# Fitting a minibinder to an MqsA family antitoxin

The landmark of this site is a tyrosine on one of the target's strands, ringed in the starting design by a phenylalanine, a tryptophan and a proline from the binder. Our target is a bacterial MqsA family antitoxin from a type II toxin-antitoxin system, and our binder has 84 residues.

The target sequence: MHKVQCNYCAGEAFESRQVPYLYEHEGKYLLVPNMPVEVCARCGMEYYDGKTLEETERHFDAIHRHEESPDSMLEVPVKKTAAMA

The starting design: SIRAVARRARRIVREELPKEFKDVEVTIERNRIVITLKRRSGGPPIRVFLEFPPEDVDSDNPEIDVWFPKGSSRELREVVFKVV

Here is the predicted structure of the unmutated complex.
Amino acid sequence: MHKVQCNYCAGEAFESRQVPYLYEHEGKYLLVPNMPVEVCARCGMEYYDGKTLEETERHFDAIHRHEESPDSMLEVPVKKTAAMA
Amino acid sequence: SIRAVARRARRIVREELPKEFKDVEVTIERNRIVITLKRRSGGPPIRVFLEFPPEDVDSDNPEIDVWFPKGSSRELREVVFKVV
Repeated sequence: MHKVQCNYCAGEAFESRQVPYLYEHEGKYLLVPNMPVEVCARCGMEYYDGKTLEETERHFDAIHRHEESPDSMLEVPVKKTAAMA
Repeated sequence: SIRAVARRARRIVREELPKEFKDVEVTIERNRIVITLKRRSGGPPIRVFLEFPPEDVDSDNPEIDVWFPKGSSRELREVVFKVV
């Protein structure tokens, strides 16, 4: 990200980080453990690069169509909330 | 140019505005276009920006970077990608 102001707080300091990102579409998931993100140092708003998101979506679609193999699989426990009626 | 892209963004995003939003505003701030989408729910707006290389704001074919804040939907991203 070039030097820009945060759209939410006008802060100018950003930190480049890699974070776990759980992409979801139509009830299916893809975990991207190393998603690059730019984080506003002032307010914490996270910004995602559109090209990287597009690539993630392409991989998501290909993996779920069985046209591409994921790097690994992760077992995720599921627990419903008791507050749901 | 940045002005031409901003006009295109206004047109396309208004025409294909996802139902979760009630309005869109498009502004130019130096070398970027800020697309502000106002939620029907009244919660915080979503602000997407299109970043031009500073040397290329007047270019006919600029290399535009698109930045989405956390919480943007796939539907919104698909509409924004039509602008670029």

Every structure and outcome here comes from computation, not experiment. Each candidate adds one mutation to the incumbent, the best design so far, and is compared with it.

At the outset, the binder's fourth strand pairs with the target's backbone from Glu46 to Gly50. Its second and third strands cover the target's N-terminal loop, and its second helix meets the target's Leu53, Glu54, Glu57 and Asp61.

## 1. Phenylalanine 49 to methionine

The predicted effect of phenylalanine 49 to methionine is favorable for binding. From the binder's third strand, the ring rests against the target's Met1, Val4, Asn7 and Tyr47. Methionine keeps only Met1 and Val4, while the binder's Glu63 gains a salt bridge to the target's Lys51. A flexible chain may fit more comfortably here, though the contacts alone do not explain the gain. This candidate becomes the incumbent.

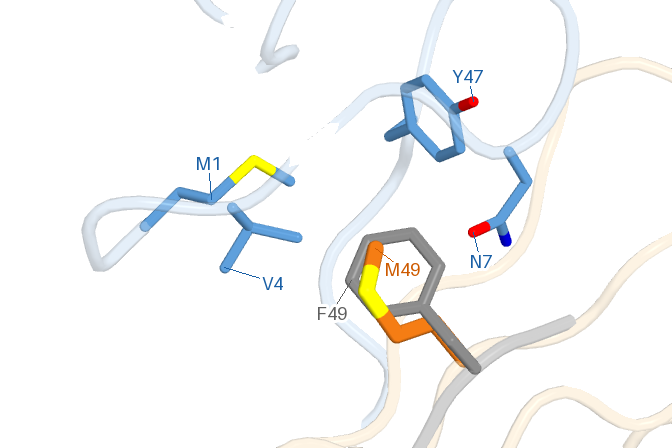
Phenylalanine 49 to methionine, with the old side chain in gray, the new one in orange, and the target's Met1, Val4, Asn7 and Tyr47 in blue. Each close-up shows one of several predicted models, with close polar atoms joined by dashes; the discussion ignores those that don't recur across predictions.

## 2. Arginine 47 to glutamine

Swap arginine 47 to glutamine and we get a weaker predicted binder. Also on the third strand, glutamine still lies against the target's Asn7 and Tyr8, and its backbone still bonds to Tyr8. But arginine's hydrogen bonding to Asn7 is gone, probably because the shorter side chain cannot reach that residue's backbone. Arginine stays.

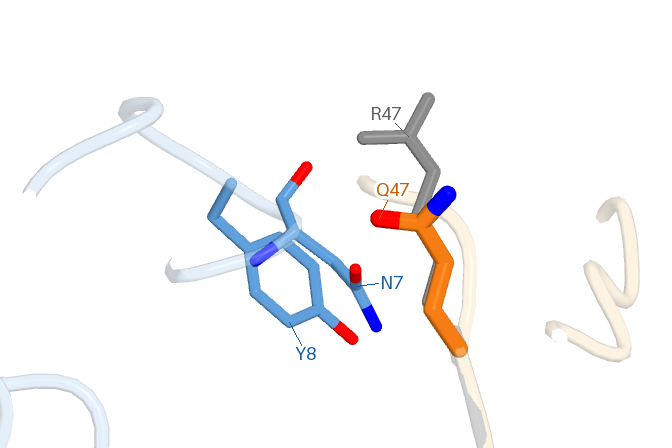
Arginine 47 to glutamine, beside the target's Asn7 and Tyr8.

## 3. Phenylalanine 68 to isoleucine

With phenylalanine 68 to isoleucine, the binder is predicted to hold more loosely than the incumbent. This fourth-strand residue keeps its backbone pairing with the target's Tyr48. However, the ring covers both Gly50 and Leu53 of the target, and isoleucine reaches only Leu53. Glycine leaves a surface that a flat ring plausibly covers better than a short, branched chain. We keep phenylalanine.

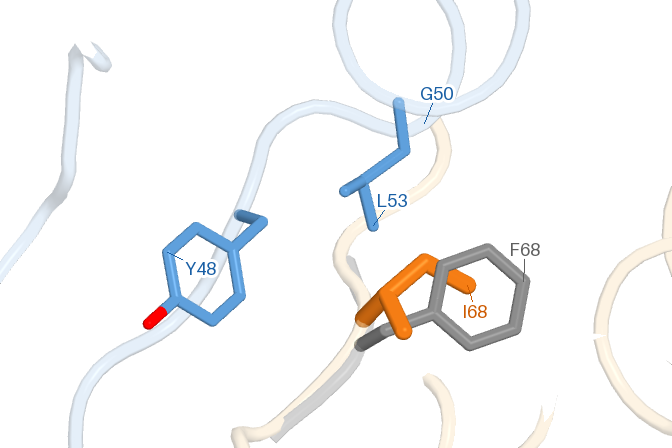
Phenylalanine 68 to isoleucine, with the target's Tyr48, Gly50 and Leu53.

## 4. Phenylalanine 68 to tyrosine

Under phenylalanine 68 to tyrosine, the modelled interface becomes neither stronger nor weaker. Tyrosine preserves the pairing with the target's Tyr48 and the cover over Gly50 and Leu53, and its hydroxyl finds no new partner. Set beside isoleucine, this suggests that the aromatic ring is what counts. The incumbent stands.

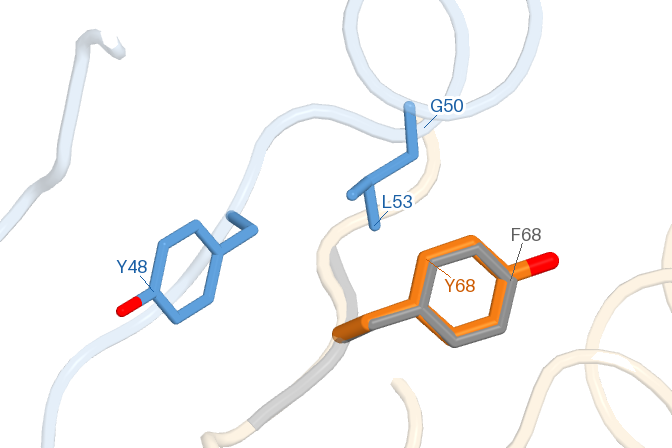
Phenylalanine 68 to tyrosine, with the target's Tyr48, Gly50 and Leu53.

## 5. Glutamate 63 to aspartate

If we mutate glutamate 63 to aspartate, predicted binding is comparable. Either acid forms a salt bridge from this binder loop to the target's Lys51. A loop and a long lysine can presumably adjust to a slightly shorter side chain. The mutation is not carried forward.

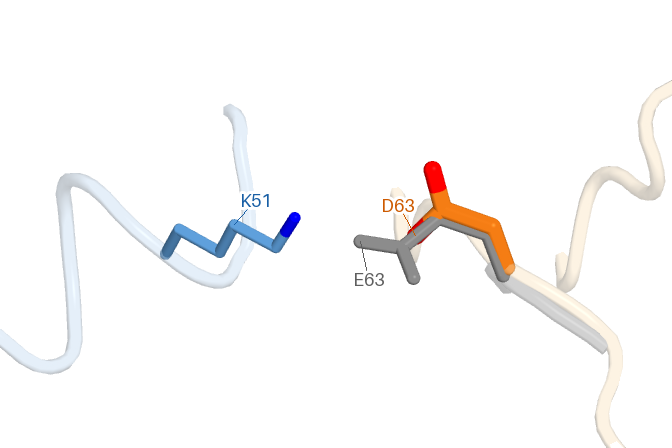
Glutamate 63 to aspartate, near the target's Lys51.

## 6. Glutamate 51 to isoleucine

Glutamate 51 to isoleucine is computed to be unfavorable for binding. On the binder's third strand, glutamate touches the target's His2 and hydrogen bonds to its backbone. Isoleucine cannot make that bond and leans on the target's Val4 instead. The binder's Trp67 also loses touch with the target's Tyr48 and Asp49. The new nonpolar contact seems a poor trade, and glutamate stays.

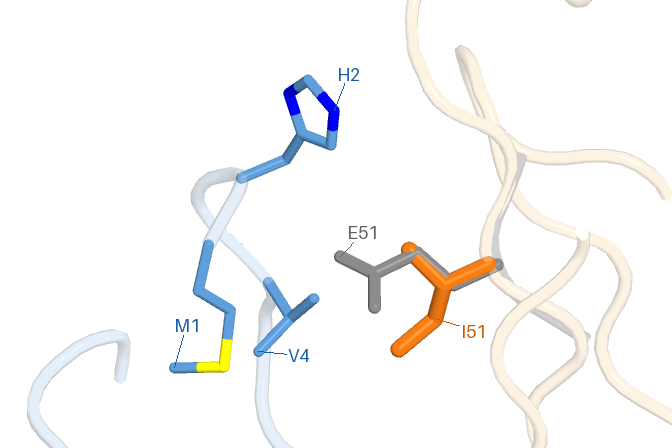
Glutamate 51 to isoleucine, beside the target's Met1, His2 and Val4.

## 7. Glutamate 51 to methionine

Mutate glutamate 51 to methionine and the binder ends up weaker in the prediction. Methionine is unbranched and flexible, yet it too leaves the target's His2 for Val4. Both replacements also lose the bridge from the binder's Glu63 to the target's Lys51. Since two different nonpolar shapes fare worse, the missing hydrogen bond is a reasonable suspect. We retain glutamate.

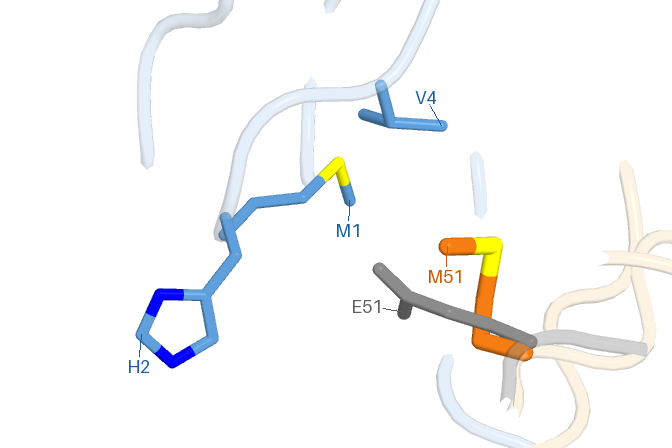
Glutamate 51 to methionine, beside the target's Met1, His2 and Val4.

## 8. Tryptophan 67 to tyrosine

Tryptophan 67 to tyrosine gives a binder that is modelled as looser than the incumbent. From the middle of the paired strand, tryptophan spreads across the target's Met1, Glu38, Tyr47, Tyr48 and Asp49. Tyrosine holds only Met1 and Asp49, adding a hydrogen bond to the backbone of Met1. That bond apparently cannot replace the breadth of the double ring, so tryptophan stays.

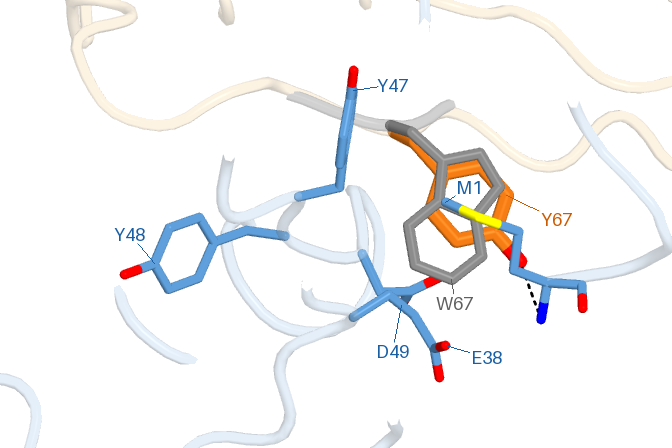
Tryptophan 67 to tyrosine, among the target's Met1, Glu38, Tyr47, Tyr48 and Asp49.

## 9. Arginine 32 to glutamate

Under arginine 32 to glutamate, the predicted interface becomes stronger. From the binder's second strand, both residues hydrogen bond to the target's Asn7 and the backbone of Gln5, but glutamate also nestles against the target's Val4. It may simply fit this loop better, and shedding a positive charge in an arginine-rich binder could help too. Although the binder's Glu63 loses its salt bridge, this is our new incumbent.

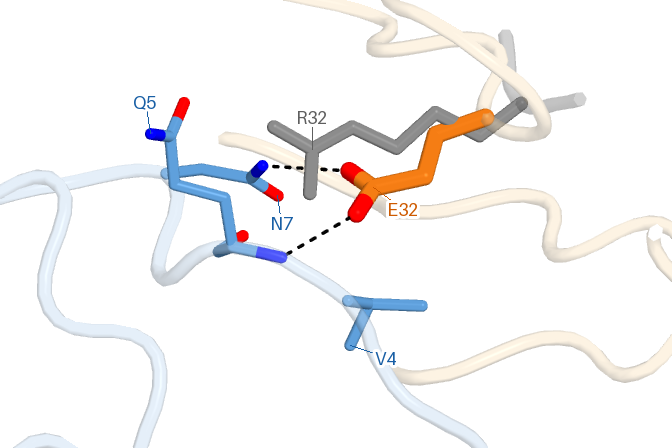
Arginine 32 to glutamate, with the target's Val4, Gln5 and Asn7.

## 10. Glutamate 29 to alanine

If we change glutamate 29 to alanine, binding is expected to be comparable. This first-strand glutamate only grazes the target's Gln5, and alanine makes no lasting contact. A side chain on the fringe probably has little to lose. The incumbent is unchanged.

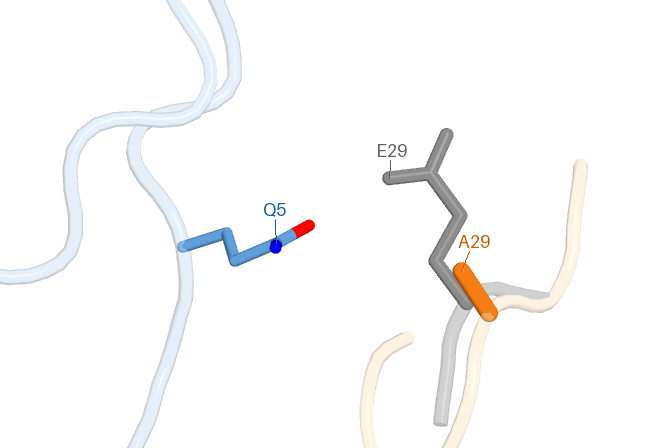
Glutamate 29 to alanine, near the target's Gln5.

## 11. Arginine 77 to valine

The modelled effect of arginine 77 to valine is unfavorable for binding. From the binder's second helix, arginine lies against the target's Leu53 and forms a salt bridge with Glu57. Small, uncharged valine scarcely reaches either. Farther away, the binder's Glu32 and Glu51 lose their hydrogen bonds to the target's N-terminal loop, so the cost may extend beyond the helix. Arginine stays.

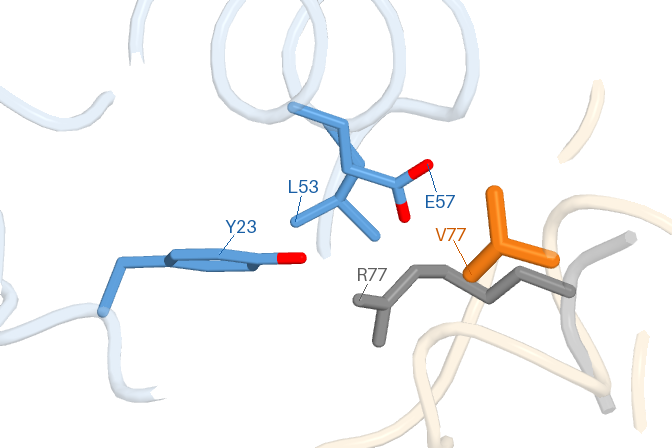
Arginine 77 to valine, with the target's Tyr23, Leu53 and Glu57.

## 12. Glutamate 32 to aspartate

Swap glutamate 32 to aspartate and the binder is expected to weaken. The charge is the same, but the hydrogen bonds to the target's Gln5 and Asn7 vanish, leaving only a brush with Val4. Reach appears to matter on this strand, where aspartate falls short. We keep glutamate.

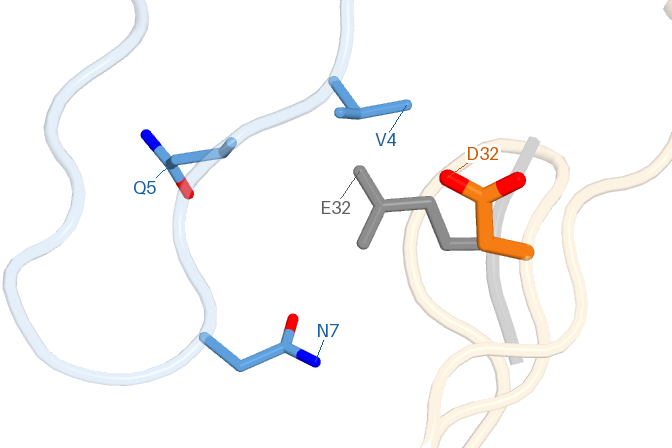
Glutamate 32 to aspartate, with the target's Val4, Gln5 and Asn7.

## 13. Valine 66 to tyrosine

With valine 66 to tyrosine, the computed grip is looser than the incumbent's. Both residues pair through the fourth strand's backbone with the target's Gly50. Tyrosine adds contact with the target's Gly50 and Lys51 and a hydrogen bond to Glu54. Meanwhile, the binder's Glu32 loses its hydrogen bonds and its Val34 leaves the target's Asn7. Perhaps the bulky ring shifts the binder, gaining locally at a cost elsewhere. Valine remains.

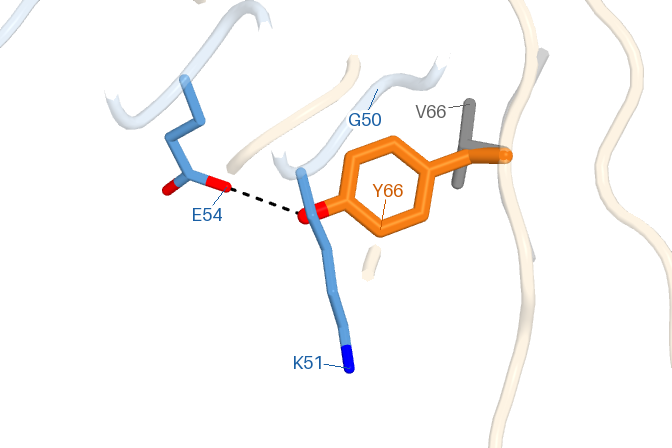
Valine 66 to tyrosine, beside the target's Gly50, Lys51 and Glu54.

## 14. Tryptophan 67 to phenylalanine

Under tryptophan 67 to phenylalanine, the predicted interface becomes much weaker. The smaller ring keeps the target's Met1 and Asp49 but gives up Glu38, Tyr47 and Tyr48. As with tyrosine, an aromatic side chain alone seems insufficient for so wide a patch. The incumbent keeps its tryptophan.

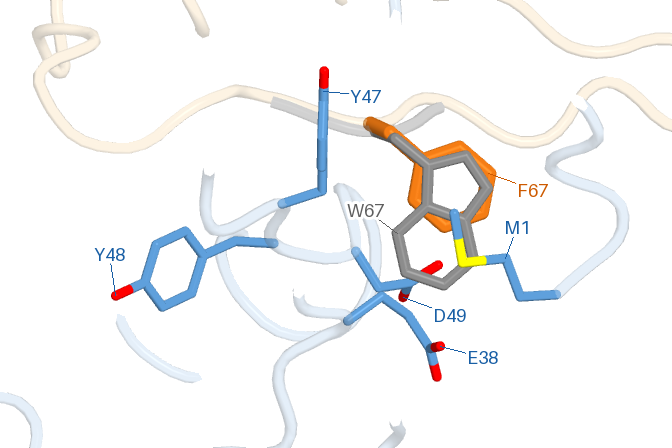
Tryptophan 67 to phenylalanine, among the target's Met1, Glu38, Tyr47, Tyr48 and Asp49.

## 15. Arginine 77 to lysine

If we mutate arginine 77 to lysine, binding is predicted to be far poorer. Lysine retains both the contact with the target's Leu53 and the salt bridge to Glu57, so the local contacts do not explain the drop. As with valine, the binder's Glu32 and Glu51 lose hydrogen bonds to the target's Asn7 and His2. Arginine's broad, flat tip may help seat the whole binder, and it stays.

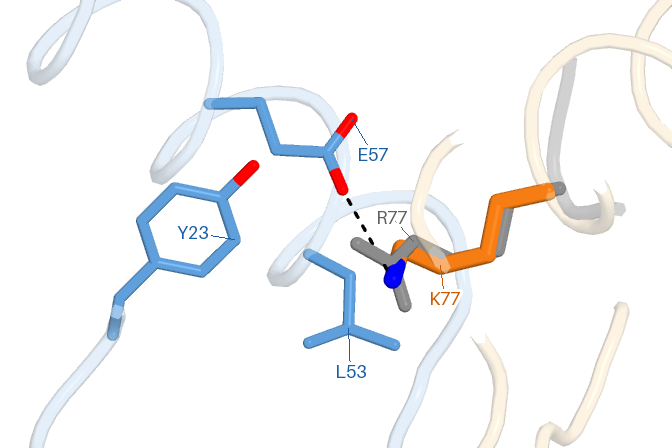
Arginine 77 to lysine, with the target's Tyr23, Leu53 and Glu57.

## 16. Tryptophan 67 to tyrosine, with Glu32 in the binder

On the present incumbent, tryptophan 67 to tyrosine has a strongly unfavorable predicted effect on binding. This time tyrosine reaches the target's Tyr47 as well as Met1 and Asp49, but makes no hydrogen bond to Met1. Every smaller ring we have seen here misses the target's Glu38 and Tyr48, which points to coverage as tryptophan's advantage. We keep it.

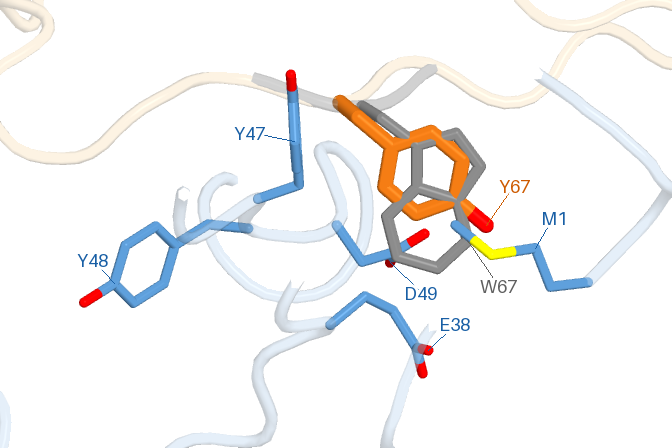
Tryptophan 67 to tyrosine, shown with the target's Met1, Glu38, Tyr47, Tyr48 and Asp49.

## 17. Phenylalanine 81 to glutamine

Swap phenylalanine 81 to glutamine and we get a stronger predicted binder. On the second helix, the ring lies against the target's Gly50 and Glu54, whereas glutamine only skims Glu54. The binder's neighboring arginines gain: Arg74 forms a salt bridge with the target's Glu57, and Arg77 settles against Glu54 and Glu57. Removing the ring may let them approach this acidic surface more closely. This candidate becomes the incumbent.

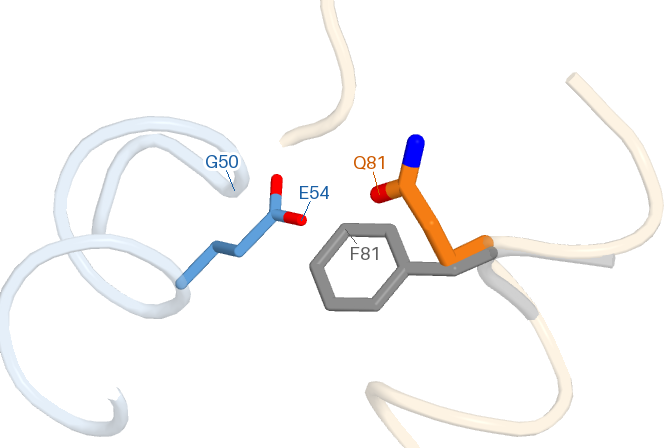
Phenylalanine 81 to glutamine, near the target's Gly50 and Glu54.

## 18. Glutamate 32 to glutamine

With glutamate 32 to glutamine, predicted binding is on par with the incumbent's. Glutamine keeps the contact with the target's Val4 and the bond to the backbone of Gln5, though it loses the bond to Asn7. Taken with arginine and aspartate, this suggests that a polar side chain of medium length matters more than a negative charge. Glutamate stays.

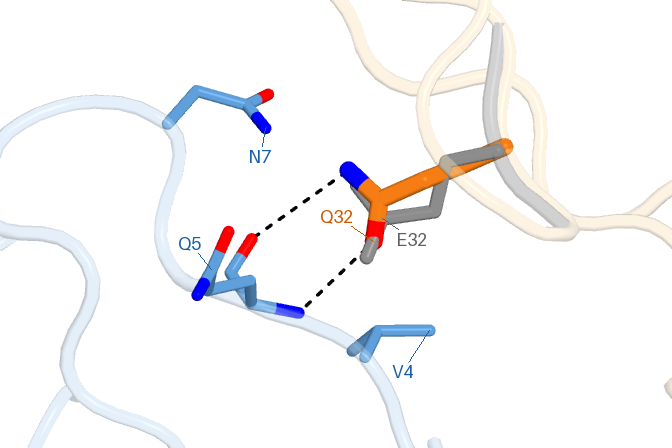
Glutamate 32 to glutamine, with the target's Val4, Gln5 and Asn7.

## What this target wants from a binder

The best design overall is candidate 17, carrying phenylalanine 49 to methionine, arginine 32 to glutamate and phenylalanine 81 to glutamine. Its predicted binding is far better than the starting design's, and its interface is modelled with confidence.

The final sequence: SIRAVARRARRIVREELPKEFKDVEVTIERNEIVITLKRRSGGPPIRVMLEFPPEDVDSDNPEIDVWFPKGSSRELREVVQKVV

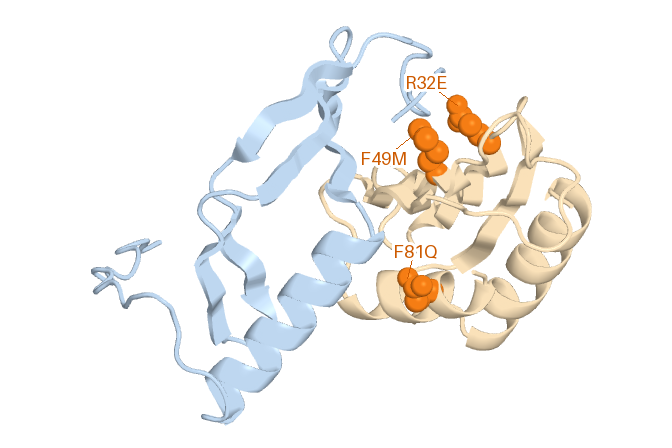
The whole final complex, with the target in pale blue, the binder in pale orange, and side chains that differ from the start as orange spheres.

At the center, the predictions favor a binder strand paired with the target's Glu46, Tyr48 and Gly50. That strand does best with tryptophan at 67 for broad coverage, phenylalanine or tyrosine at 68 over the target's Gly50 and Leu53, and valine rather than tyrosine at 66.

Along the target's N-terminal loop, they favor polar side chains with enough reach to bond to its backbone: glutamate or glutamine at binder position 32, arginine at 47 and glutamate at 51. Flexible methionine is preferred to phenylalanine at 49.

Facing the target's Glu54, Glu57 and Asp61, they favor arginine at binder position 77, alongside the untested Arg74, with glutamine in place of the ring at 81. Binder positions 29 and 63 tolerate the mutations tried.

The predictions argue against nonpolar residues at binder position 51 and against assuming that a similar residue will do. Aspartate at 32, a smaller ring at 67 and lysine at 77 all look conservative, and all reduce predicted binding.